Engineer: The site on this Mucilaginibacter response regulator receiver domain mixes exposed hydrophobic side chains with charged ones. How does a helical minibinder cover the former while accommodating the latter?

The target is: MHETIVIQETDADVMRALTVALELENFIICPIENCKSDYIDLIDQARPHLVMLDYRLSGDNCIDMCRAIKSRFPYLPVIAMSCNSNIHEHFDKAGFDAYIRKPFDLDLLYLIVHKYINKSEKE

The starting binder is: NPALLKAMAMQNPTVKKQYKIYLRKLNKLGIKFVDTKSKKRKKEIVKQIEDLAKEAEEDFRKNPLALEIYLIIKAHYESYKAMQ

Analyst: Initially, binder helices 1 and 2 meet the target's helical V20, E23 and L24, and helix 2 continues toward the loop at P103 to D105. Every structure and effect discussed here is a model's prediction, untested by experiment. Each variant is compared with the template, the best design so far.

Engineer: Take K6W, K20L, R24M and N27L. Binder K6, K20 and R24 form salt bridges with target E23, E25 and D107, while N27 hydrogen-bonds to the backbone of F104 and L106.

Analyst: The prediction is essentially unchanged, so the template stays. The binder shifts: W6 has no lasting partner, L20 meets target A17, V20, A21 and L106, M24 meets F104 and L106, and L27 reaches V14. New hydrophobic contact may offset the lost polar bonds.

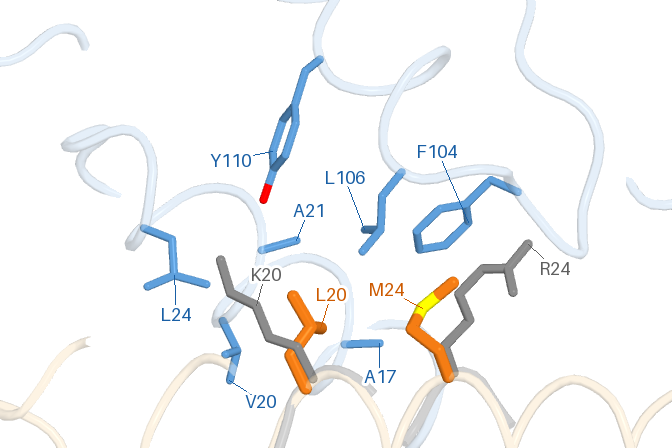
K20L and R24M near target V20, F104 and L106, with the old binder laid onto the new pose, old side chains gray, new ones orange and target residues blue. These views use one predicted model apiece and draw its polar contacts as dashes; the text goes by what most predictions agree on, which may be fewer bonds.

Engineer: What about L23F with I31D? Binder L23 grazes target V20, L24 and L106, and I31 rests against D105.

Analyst: A large predicted loss, with no reliable placement of the binder. The ring may be too bulky, or the new aspartate may repel target D105.

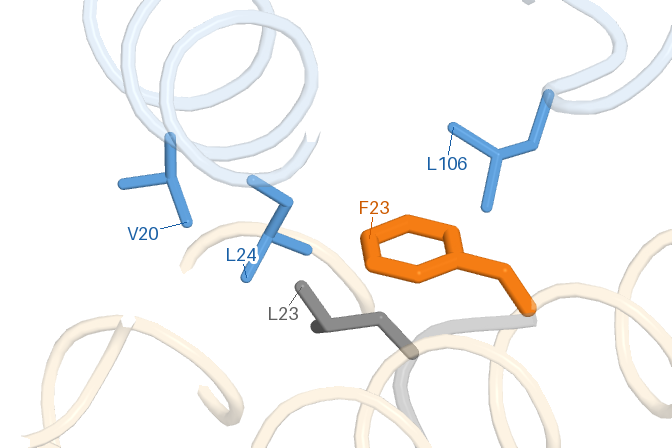
L23F with target V20, L24 and L106.

Engineer: And L23K with I31L, replacing that same leucine and isoleucine?

Analyst: The predicted loss is large here too, and the binding mode is uncertain. A charge beside the target's hydrophobic residues seems the likelier cause, though the leucine's different shape could contribute.

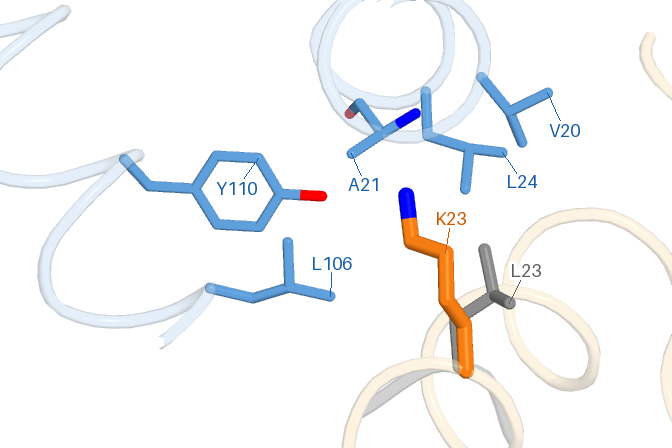
L23K laid onto the earlier design's pose, near target V20, L24 and L106.

Engineer: Binder K16 lies against target L24 and hydrogen-bonds to N26. What does K16F do?

Analyst: Alone, it brings a large predicted loss and leaves no dependable pose. This spot may need a flexible chain with a polar tip, which phenylalanine lacks.

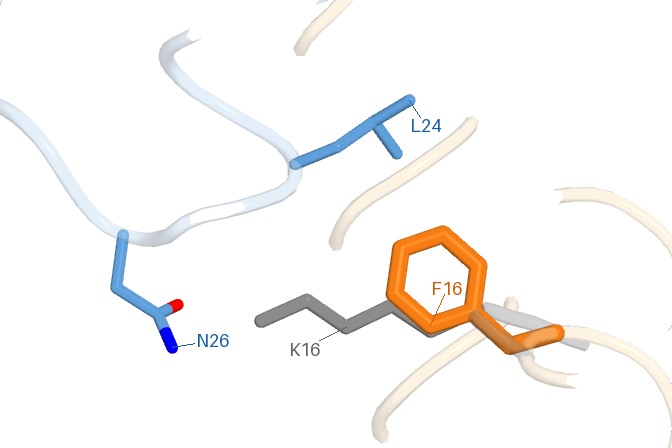
K16F with target L24 and N26.

Engineer: Consider M10L, N27G, L67A and L71G. Binder M10 touches target E23 and L24, N27 bonds to the backbone of F104 and L106, and both helix 4 leucines lack steady target contact.

Analyst: Together they give a predicted gain and become the template. L10 retains target L24, G27 only skims F104, and A67 and G71 stay clear. Binder Y19 gains contact with target A17 and A21, and K20 with L106, while K16 loses its bond to N26. Smaller side chains may let the helices settle differently, but no single substitution can be credited.

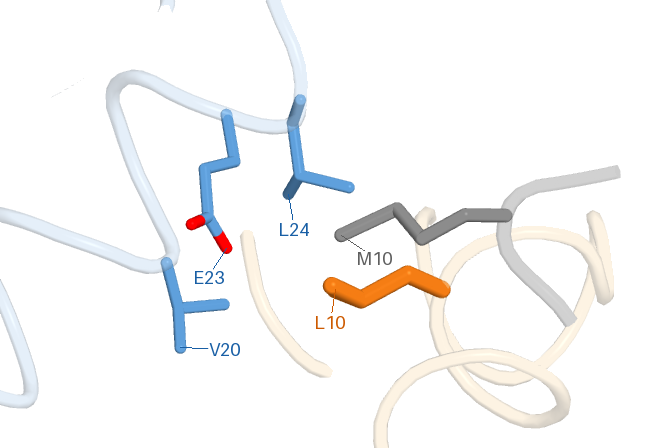
M10L with target V20, E23 and L24.

Engineer: In helix 4, binder H76 sits against target V14 and A17. How does H76F fare?

Analyst: It yields a large predicted gain and is carried forward. F76 keeps those contacts and adds target D13, while binder I72 picks up V20. A nonpolar ring probably covers the small valine and alanine better than polar histidine does.

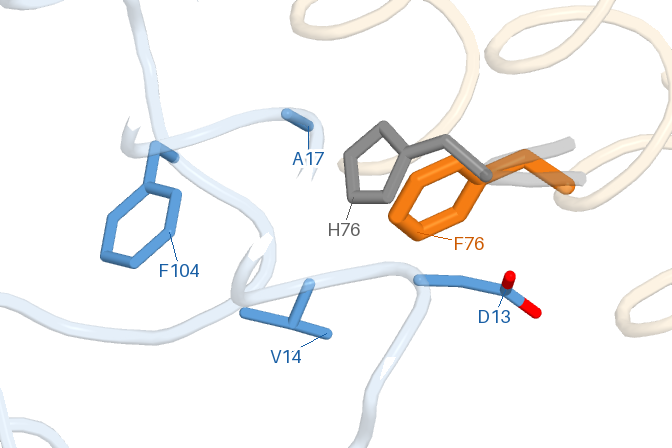
H76F with target D13, V14, A17 and F104.

Engineer: Suppose we combine L23Q, R24L, E68L and I72V. Binder L23 touches target A21 and L106, R24 pairs with D107, E68 touches V20, and I72 spans R16, A17 and V20.

Analyst: The result is a large predicted loss, without a trustworthy pose. Removing a salt bridge, making position 23 polar and shortening position 72 could each hurt.

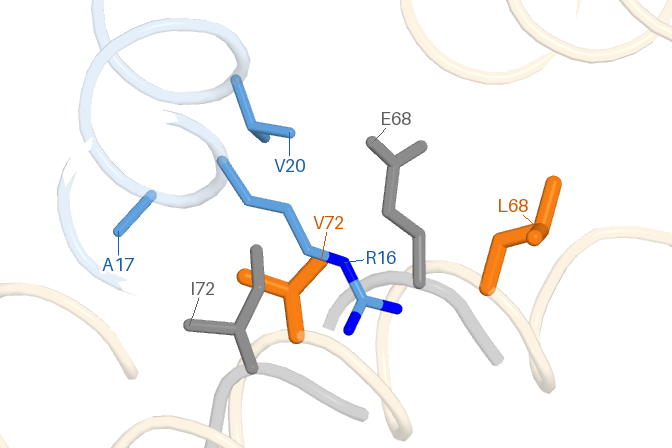
I72V and E68L laid onto the earlier design's pose, with target R16, A17 and V20.

Engineer: What of L10M with G71E? Binder L10 contacts target E23 and L24, and G71 just brushes R16.

Analyst: This pair is a predicted gain and becomes the template. The restored methionine reaches target V20 as well, whereas E71 still only brushes R16. Methionine's reach may help, as may glutamate's greater helix propensity over glycine; the two are not separated.

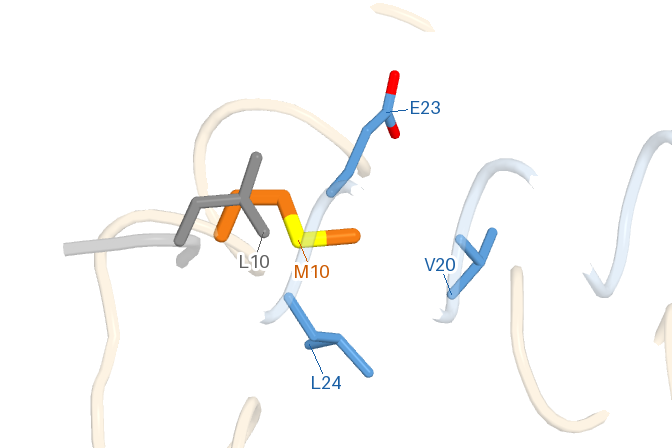
L10M with target V20, E23 and L24.

Engineer: Binder D35 makes marginal contact with target R101. What happens with D35L?

Analyst: A large predicted loss follows. L35 has no steady partner on the target. Longer-range attraction between aspartate and arginine may matter, but the contacts alone do not explain so big an effect.

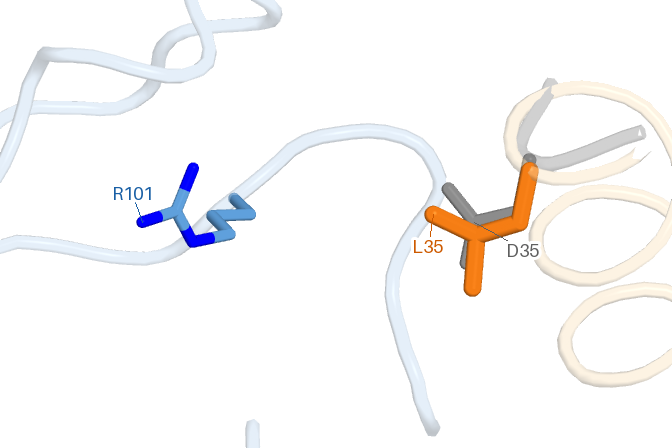
D35L with target R101.

Engineer: How about K16I and Y19V? Both original binder residues lean on target L24, and Y19 also on V20.

Analyst: They produce a large predicted loss. I16 and V19 scarcely reach target L24. Binder Y80 gains P103, but M10 and E68 lose V20, and L23 loses L106. Short, beta-branched side chains probably cover this patch poorly, and they suit helices less well.

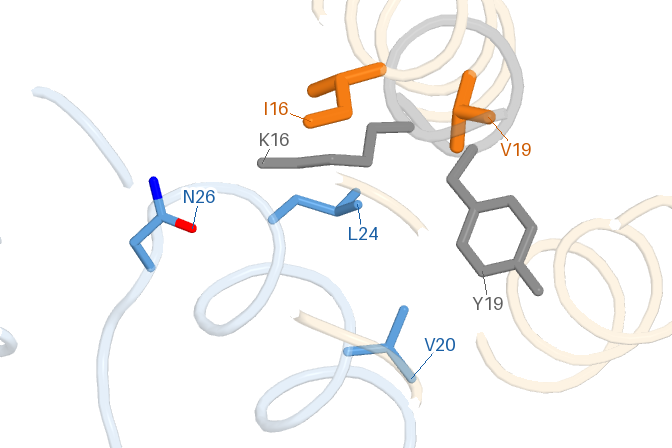
Y19V and K16I with target V20, L24 and N26.

Engineer: Now G30I and I31W. Binder G30 skims target P103, and I31 lies against P103 and D105.

Analyst: The model shows a large predicted loss and cannot place the binder with confidence. There may be too little room for added bulk where helix 2 passes the target's loop.

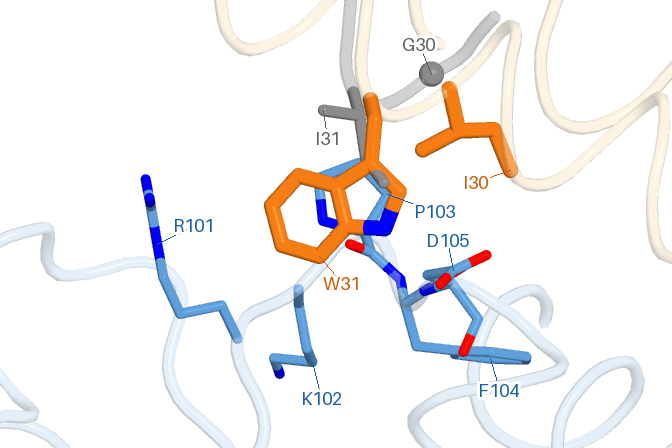
I31W and G30I laid onto the earlier design's pose, beside target R101 to D105.

Engineer: Take R24K, R41K, A75S and A82K. Binder R24 contacts target L106 and pairs with D107, A75 touches D13, and R41 and A82 have no regular target partner.

Analyst: That set comes out as a predicted loss. K24 keeps L106 and the salt bridge but lies less closely against D107. S75 hydrogen-bonds to target D13, and both other lysines stay clear. The new bond may not repay the cost of stripping water from its partners, though the cause is unresolved.

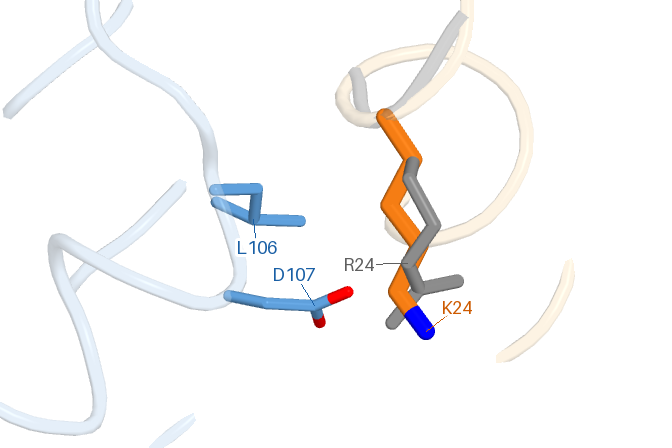
R24K with target L106 and D107.

Engineer: What does Y19F do, given that binder Y19 touches target V20 and L24?

Analyst: It makes no appreciable predicted difference, and the template keeps tyrosine. F19 holds target L24 but loses V20, suggesting that the ring matters more than the hydroxyl.

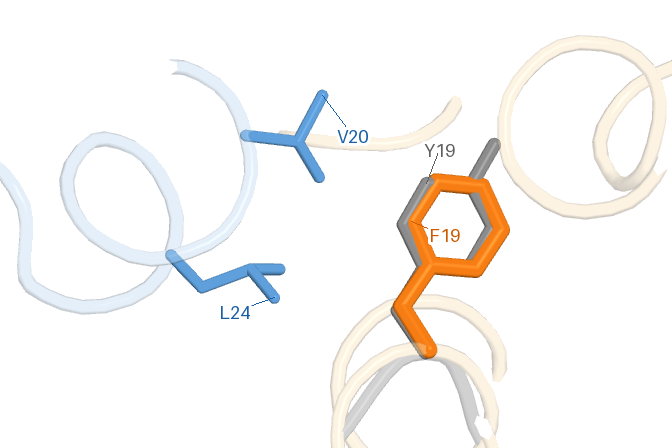
Y19F with target V20 and L24.

Engineer: And M10I with F76Y? Binder M10 covers target V20, E23 and L24, while F76 covers D13, V14 and A17.

Analyst: Here there is a large predicted loss. I10 no longer reaches target V20, and Y76 retains only A17. Like histidine, tyrosine may be too polar for this spot, but isoleucine's shorter reach could share the blame.

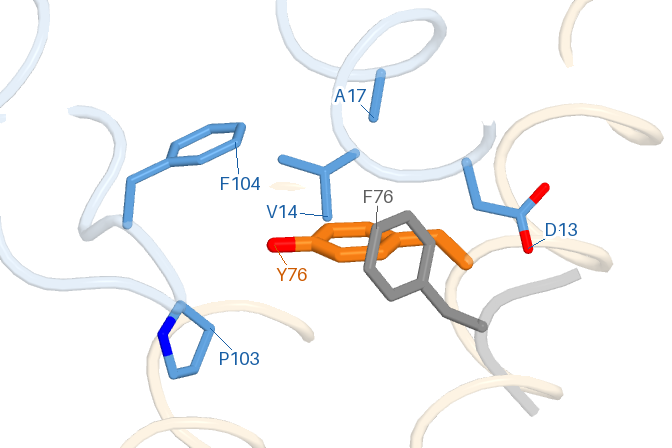
F76Y with target D13, V14, A17, P103 and F104.

Engineer: Consider G30R, I31Q, E71D and I72T. Binder G30 and E71 graze target P103 and R16 respectively, I31 meets P103 and D105, and I72 meets R16, A17 and V20.

Analyst: These add up to a large predicted loss. R30 lies against target P103, but Q31 hardly reaches it, D71 only grazes R16, and T72 keeps just A17. Binder M10 and Y19 also lose V20. Replacing the isoleucines with polar residues plausibly erodes hydrophobic coverage.

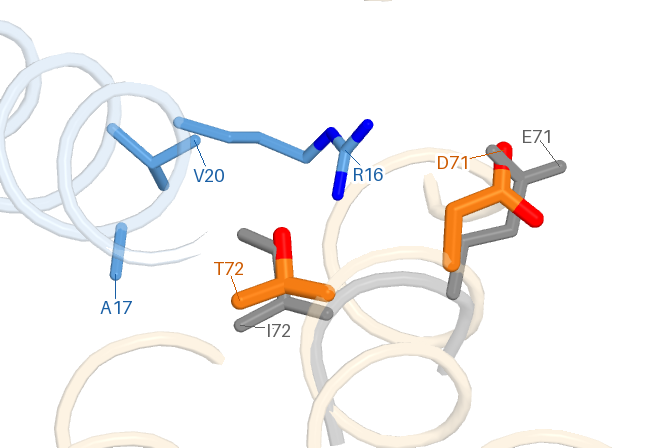
I72T and E71D with target R16, A17 and V20.

Engineer: What about L23K, R24E, E68P and I72L? Binder L23 touches target A21 and L106, R24 and E68 pair with D107 and R16, and I72 spans R16, A17 and V20.

Analyst: The outcome is a large predicted loss, in a different pose. K23 meets target L106 and Y110, E24 loses steady contact, P68 skims L24, and L72 moves to V20, A21, L24 and L106. Both salt bridges vanish; repulsion from D107 and a proline within helix 4 are plausible causes.

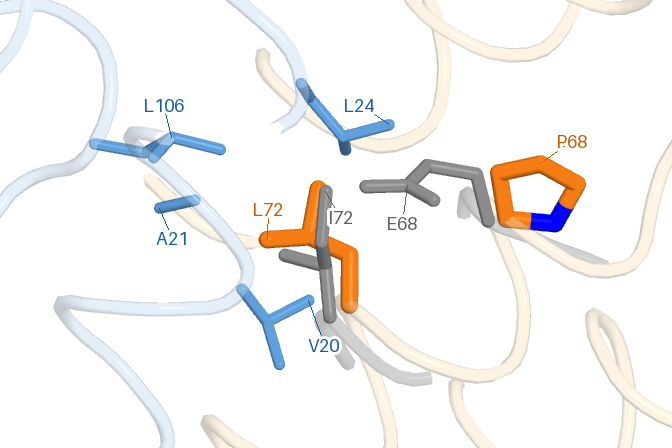
I72L and E68P near target V20, A21, L24 and L106, with the old binder laid onto the new pose.

Engineer: Which design is best overall?

Analyst: The template carrying N27G, L67A, L71E and H76F relative to the start. It is a large predicted gain, with a confidently modelled interface.

Its sequence is: NPALLKAMAMQNPTVKKQYKIYLRKLGKLGIKFVDTKSKKRKKEIVKQIEDLAKEAEEDFRKNPLAAEIYEIIKAFYESYKAMQ

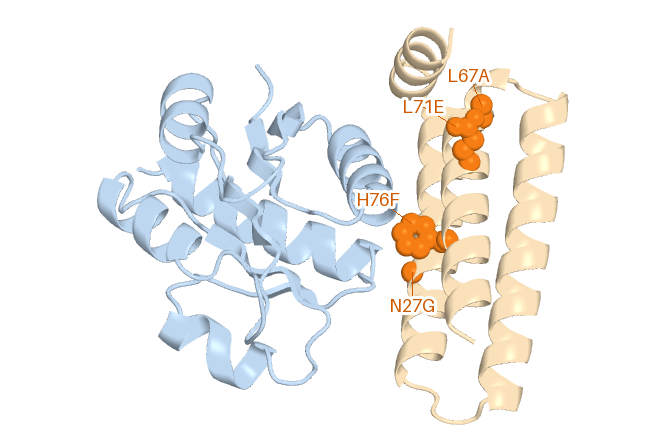
The whole final complex, with the target pale blue, the binder pale orange and side chains that differ from the start as orange spheres.

Engineer: So what does this target want from a binder?

Analyst: The predictions favor hydrophobic coverage bordered by complementary charges. The clearest single improvement is phenylalanine at binder position 76, over target V14 and A17. Binder M10, an aromatic ring at 19 and flexible K16 cover target L24. Binder L23 meets A21 and L106, I72 meets A17 and V20, and I31 and V34 meet P103.

Around them, binder K6, K20, R24 and E68 pair with target E23, E25, D107 and R16, although a more hydrophobic variant does about as well without several such bridges. Binder D35 is worth keeping near target R101.

The predictions disfavor phenylalanine at binder position 16 and leucine at 35. Less certainly, because these come in combinations, they argue against polar residues at 23, 31, 72 and 76, short branched ones at 16 and 19, bulk at 30 and 31, an acid at 24 and proline at 68.